Designing a minibinder against a putative pterin-4-alpha-carbinolamine dehydratase

The binder covers one face of a helix, the exposed edge of a strand and the loop between them on its target, a putative pterin-4-alpha-carbinolamine dehydratase from Actinomycetes. All structures and changes in binding described here come from computation, not experiment.

Target sequence: MSEWTREGEELRRTITAPDFPTAIRIVDEIAVKAEEMNHHPDIDIRWRTLHLVLTTHDTGGLTDLDHRLAAIIDDIAAKHGA

Starting binder, 68 residues: WIRIRMDDGIMTFEFGENFSPEMVVRILRRLLRSIAERVGREAAPARLRFRGRTYTAVFADDELTISE

Predicted complex (target, then binder):
Amino acid sequence: MSEWTREGEELRRTITAPDFPTAIRIVDEIAVKAEEMNHHPDIDIRWRTLHLVLTTHDTGGLTDLDHRLAAIIDDIAAKHGA
Amino acid sequence: WIRIRMDDGIMTFEFGENFSPEMVVRILRRLLRSIAERVGREAAPARLRFRGRTYTAVFADDELTISE
């Protein structure tokens, strides 16, 4: 089952962490990977719930980078029990 | 709420008004420290938006400096 929903030219996922400190840990790991790839999601944090958006602004659509980062985010979420 | 996005090539952190300034600094320091440690150099200056103001945030020498 895909955890990501395609909405127009964006991939969107919601991650609910066990608590706020864990949500911040997930964001922390995502930020590191985003910097390594030089490809960044939009992240909206509401207490322990994360709303993530992936797109490639240069193209106005989805690229391989979006799909690669989505997979990495899925692994990070799974690691932290989300 | 917290919002993180790349804006004009600058990582931008926006915090809802209900956060205390102390909590804003604590969270921002954590995130910028993690980035600096991973890339092996000080992180590029980030932008902080909080309670209607925009700040420049710099993490260097294990110190977070926030200036308007």
């Amino acid at each position: 089952m895909s955890e990501w929903t395609r909405e127009g030219e964006e991939l969107r996922r919601t991650i609910t962490a066990p608590d706020f400190p864990t949500a911040i840990r997930i964001v922390d790991e995502i930020a590191v990977k985003a910097e390594e790839m030089n490809h960044h999601p939009d992240i909206d944090i509401r207490w322990r719930t994360l709303h993530l958006v992936l797109t490639t602004h240069d193209t106005g659509g989805l690229t391989d980078l979006d799909h690669r980062l989505a997979a990495i985010i899925d692994d990070i979420a799974a690691k932290h029990g989300a | 709420w917290i919002r993180i996005r790349m804006d004009d090539g600058i990582m931008t952190f926006e915090f809802g008004e209900n956060f205390s300034p102390e909590m804003v600094v604590r969270i921002l320091r954590r995130l910028l420290r993690s980035i600096a440690e991973r890339v092996g150099r000080e992180a590029a200056p980030a932008r902080l938006r909080f309670r209607g103001r925009t700040y420049t945030a710099v993490f260097a020498d294990d110190e977070l400096t926030i200036s308007e």

Initially, I2 and I4 in the binder's first strand form backbone hydrogen bonds with target I45 and I43, while its first helix lies against the target helix. Each mutant is made from, and compared with, the working design, meaning the best so far.

What does I4→W do in the binder's first strand?

Prediction: It is inferior by the score. Tryptophan keeps the backbone bond to target I43 and adds packing against A31, H40, P41 and I43, but may be too bulky here.

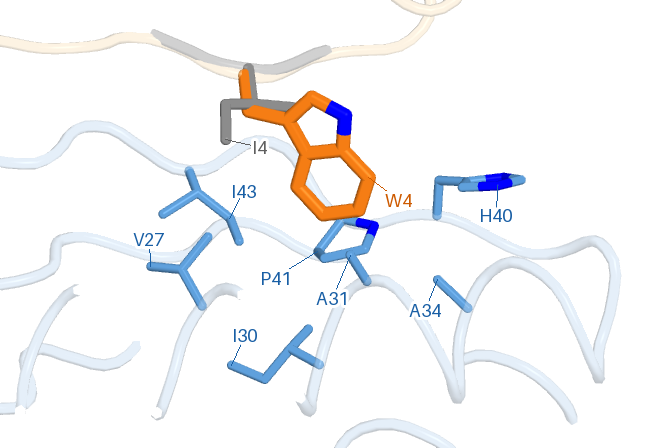
I4→W, with the old side chain gray, the new one orange and target residues, including A31, H40 and I43, blue. Here and below, any dashes link polar atoms that lie close in one sampled model; the description keeps to bonds found in a majority of the models.

How does L31→F fare in the binder's first helix?

Prediction: The substitution is expected to be neutral and is not kept. Phenylalanine retains leucine's contacts with target V27 and D28 and reaches I24, without evident benefit.

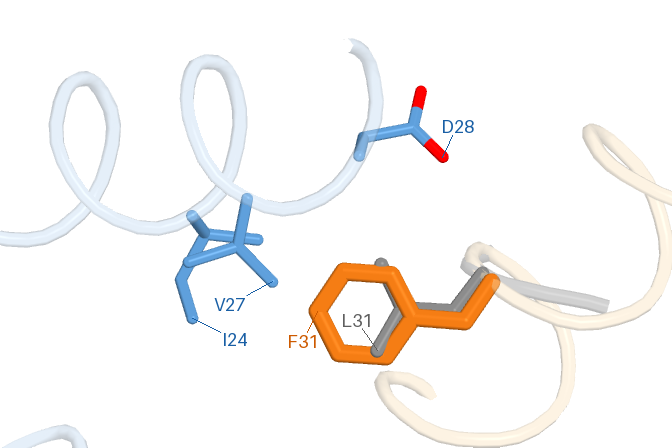
L31→F beside target I24, V27 and D28.

What about a smaller first-strand side chain, I4→V?

Prediction: Computed affinity falls, although the backbone bond to target I43 persists. With both larger and smaller replacements losing, isoleucine may fit this space best.

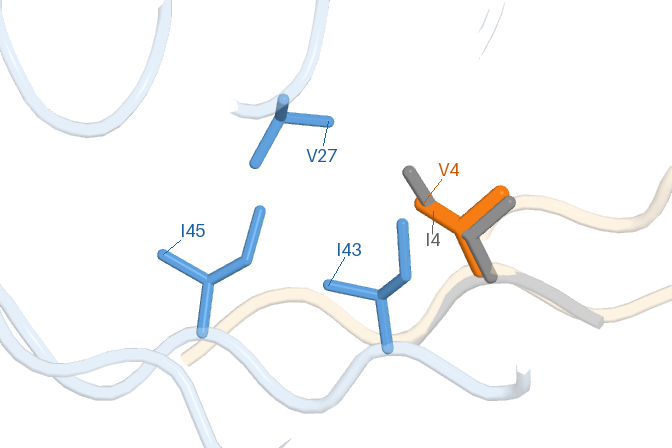
I4→V near target V27, I43 and I45.

Does R38→H in the binder's first helix matter?

Prediction: Modelled affinity is about the same, so arginine stays. Histidine still touches target V32 but loses the packing and salt bridge with E36. It also avoids the like charge of target K33, which may compensate.

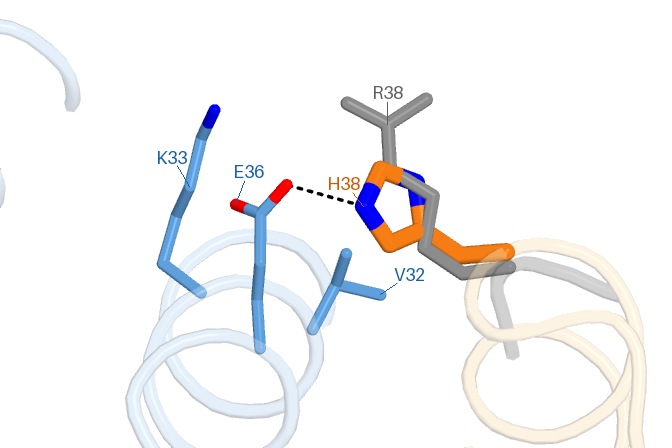
R38→H with target V32, K33 and E36.

What follows from M6→F in the first strand?

Prediction: The score hardly moves, and methionine stays. Either side chain rests against target H40. Elsewhere, binder R5 gains a hydrogen bond to the target I43 backbone, while binder R38 loses contact with target K33 and E36.

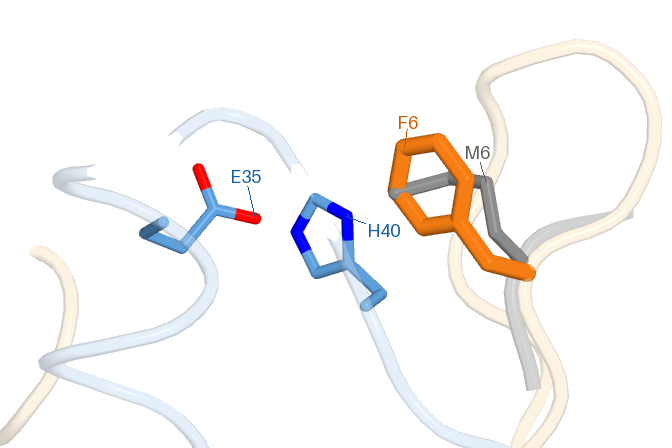
M6→F near target E35 and H40.

How does the binder's second strand take M11→W?

Prediction: Computed affinity rises, and this becomes the working design. Methionine touched only target E35. Tryptophan spreads across A31, E35 and H40 and hydrogen-bonds to E35, suggesting that a broad ring with a donor suits this partly polar patch.

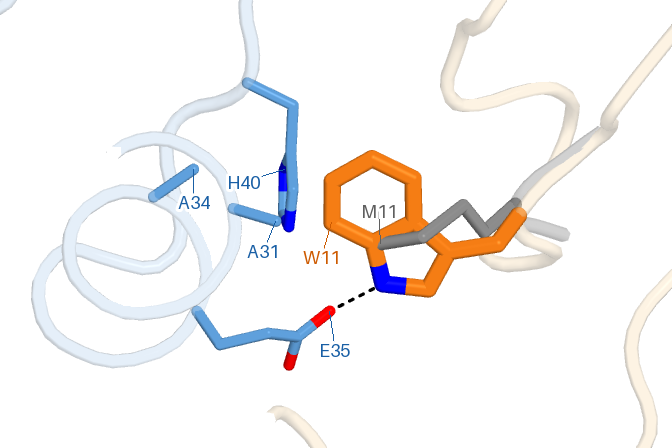
M11→W with target A31, A34, E35 and H40.

What happens with M6→Y + G16→S, in the first strand and a loop?

Prediction: The pair is superior by the score, and both are carried forward. Tyrosine lies against target H40 as methionine did, and binder position 16 has no steady target contact before or after. Binder R5 gains a salt bridge to target D44 and a hydrogen bond to the I43 backbone. This mutant alone cannot apportion the credit.

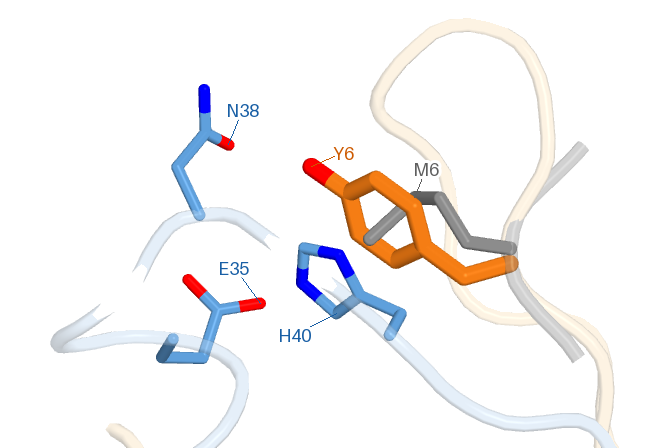
M6→Y near target E35, N38 and H40.

What is the effect of I2→Y in the first strand?

Prediction: Modelled affinity falls sharply. Tyrosine preserves the backbone bond and packing with target I45 and adds I24. Despite some new packing elsewhere, binder R5 loses its bonds to target I43 and D44, and binder I27 leaves target F20. The larger ring may shift how the binder sits.

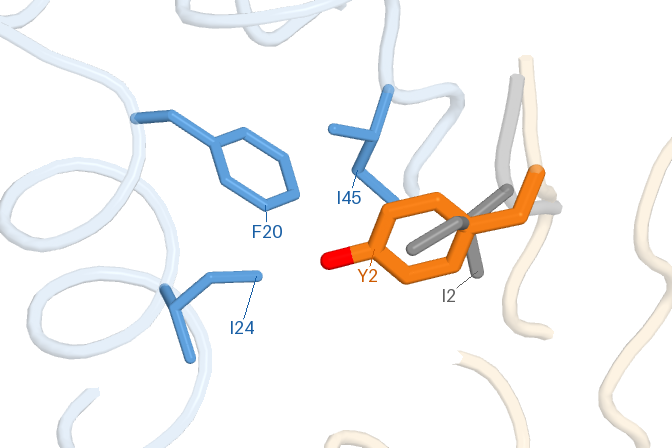
I2→Y beside target F20, I24 and I45.

What if W11→M restores the original second-strand residue?

Prediction: The reversal is expected to be deleterious. Methionine still touches target E35 but gives up the hydrogen bond and the contacts with A31, A34 and H40, supporting the case for tryptophan.

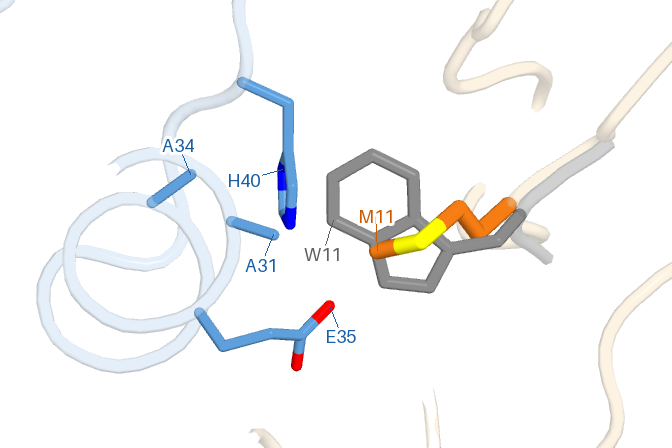
W11→M with target A31, A34, E35 and H40.

How does R5→L in the first strand compare?

Prediction: It is inferior by the score. Leucine remains against target D42 but cannot form arginine's salt bridges with D42 and D44 or its hydrogen bond to the I43 backbone. This acidic edge appears to favor a positive partner.

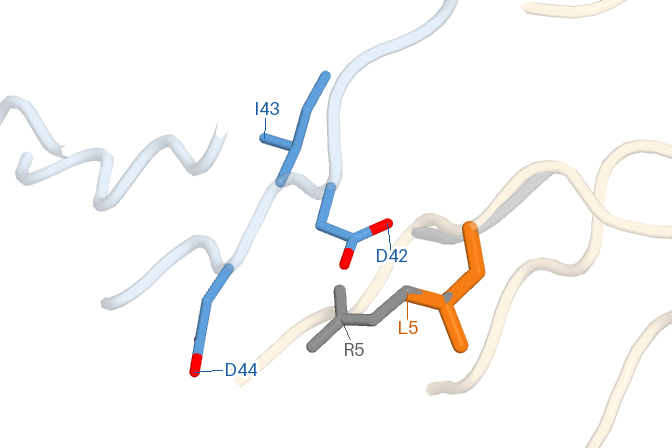
R5→L beside target D42, I43 and D44.

What comes of Y6→I + S34→A, in the first strand and first helix?

Prediction: Computed affinity falls steeply. Isoleucine maintains contact with target H40, while alanine replaces serine's hydrogen bond to target D28 with simple packing. Either substitution, or both, could be responsible.

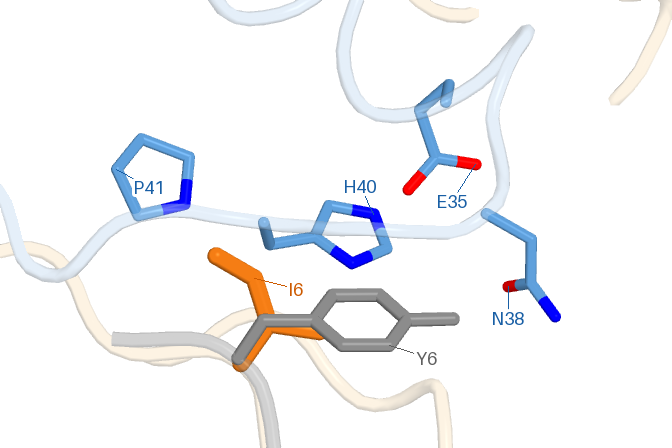
Y6→I near target N38, H40 and P41.

And V39→L in the binder's first helix?

Prediction: It is expected to be beneficial and joins the working design. Valine only grazed target E35, whereas leucine meets V32, E35 and E36, probably because it reaches farther. Binder R41 also gains packing against target E35.

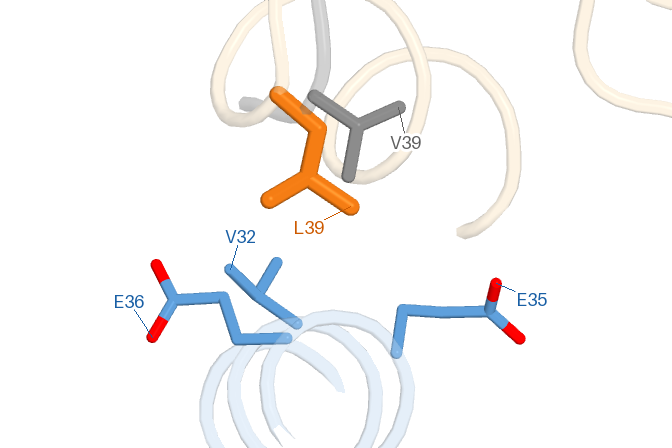
V39→L with target V32, E35 and E36.

What does the smaller, polar Y6→N do in the first strand?

Prediction: This mutant is far inferior by the score. Asparagine keeps contact with target H40 and even adds a hydrogen bond, but binder I4, W11 and L39 lose packing against target I43, A34 and V32, respectively. A regained salt bridge from binder R38 to target E36 does not make up the difference.

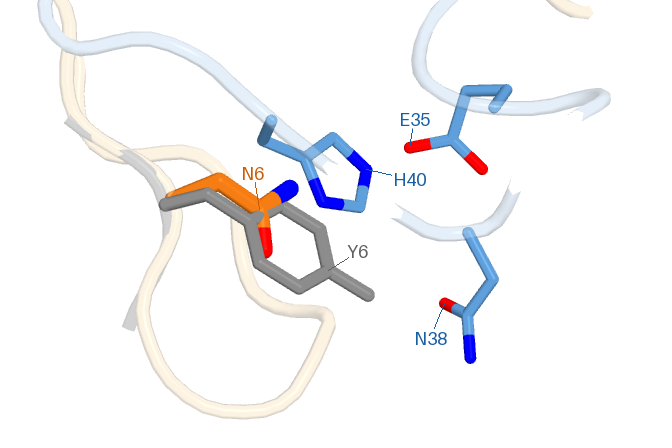
Y6→N near target E35, N38 and H40.

What if Y6→M returns that position to its starting residue?

Prediction: Modelled affinity falls a long way. Methionine still meets target H40, but binder I4 and L39 lose packing against target I43 and V32, and binder R5 loses its salt bridge to target D44. Because binder S16 remains, this isolates the value of tyrosine, which may help seat the wider interface.

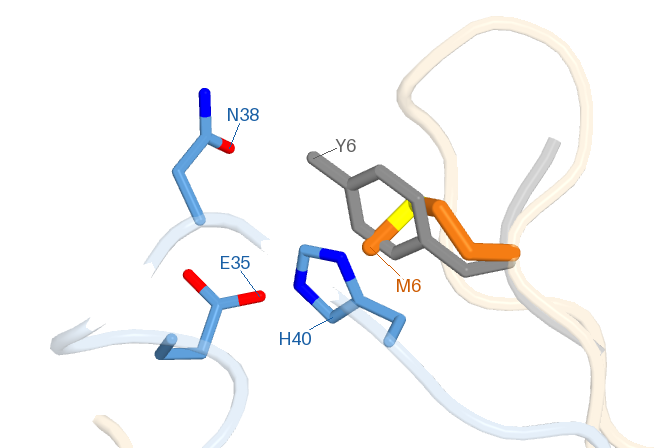
Y6→M beside target E35, N38 and H40.

Does N18→E, in a binder loop, change anything?

Prediction: Computed affinity rises, and the working design takes the substitution. Neither residue contacts the target steadily, so the contacts do not explain the gain.

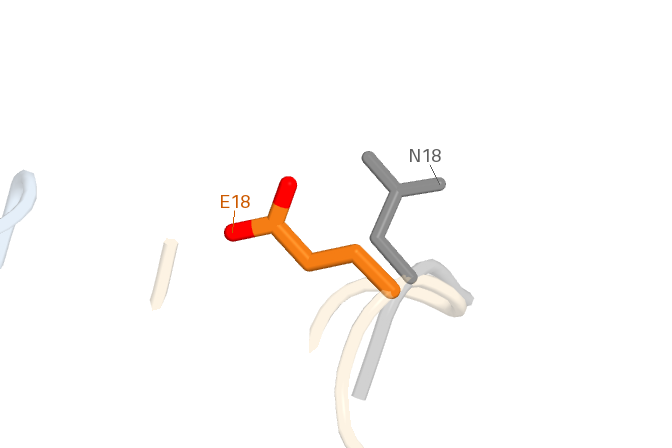
N18→E, with no target residue close enough to draw.

How about D7→E in the first strand?

Prediction: It is modelled as neutral and is not adopted. The charge is conserved, and neither side chain has a lasting target contact.

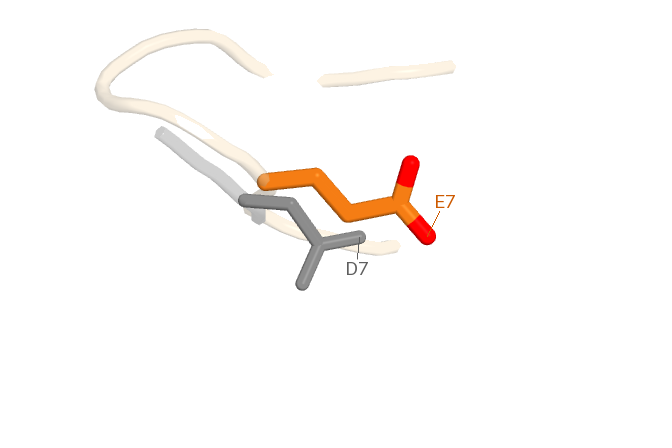
D7→E, with no target residue in drawing range.

What results from Y6→M + E42→P, in the first strand and a loop?

Prediction: The pair is expected to be strongly deleterious. Binder position 6 still touches target H40, and position 42 has no steady contact either way. Binder I35 gains packing with target A31, but binder I4 loses it with target I43, and binder L39 with target V32 and E36. Y6→M was very costly alone, so proline need not be to blame.

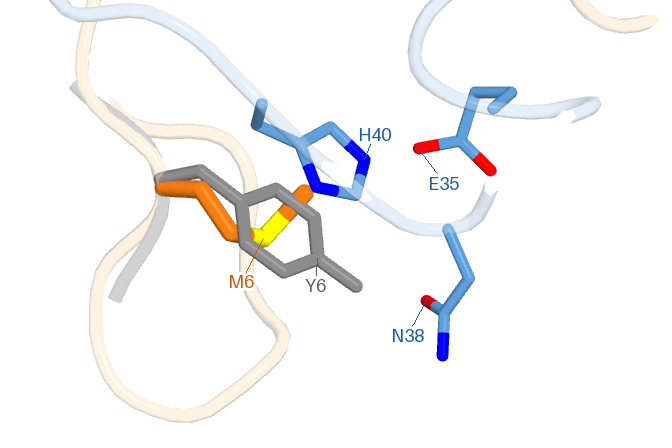
Y6→M with target E35, N38 and H40.

What does E17→D do in a binder loop?

Prediction: Computed affinity is essentially unchanged, and glutamate stays. Neither acidic residue engages the target steadily.

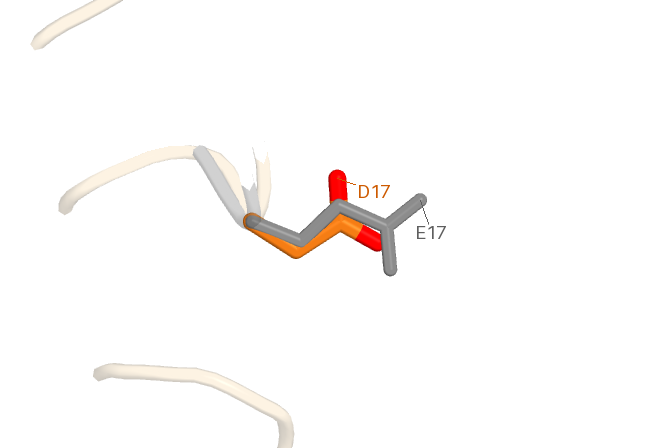
E17→D, with no target residue near enough to show.

The best design overall carries M6→Y + M11→W + G16→S + N18→E + V39→L. It is far superior to the start by the score, and its interface is predicted with confidence.

Final sequence: WIRIRYDDGIWTFEFSEEFSPEMVVRILRRLLRSIAERLGREAAPARLRFRGRTYTAVFADDELTISE

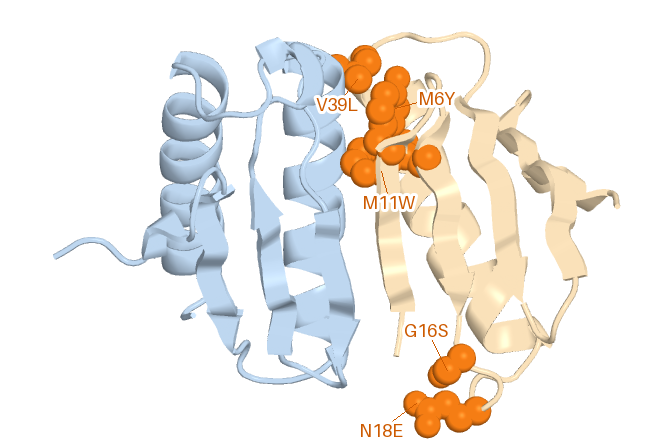
The final complex, with the target pale blue, the binder pale orange and side chains that differ from the start as orange spheres.

Along the target's strand, the predictions favor backbone pairing through isoleucines at binder positions 2 and 4, with arginine at 5 facing target D42 and D44. Around target H40 and E35, they favor aromatic side chains with polar groups: tyrosine at binder position 6, where phenylalanine brings no gain, and tryptophan at 11. In the binder's helix, they prefer leucine to valine at 39, while R30, L31 and S34 cover target D28. Glutamate at binder position 18 is favored for reasons unknown.

The predictions argue against bulky rings at binder positions 2 and 4, valine at 4, leucine at 5, and giving up the rings at 6 or 11. They also caution against chasing an extra local contact at the expense of contacts across the rest of the interface.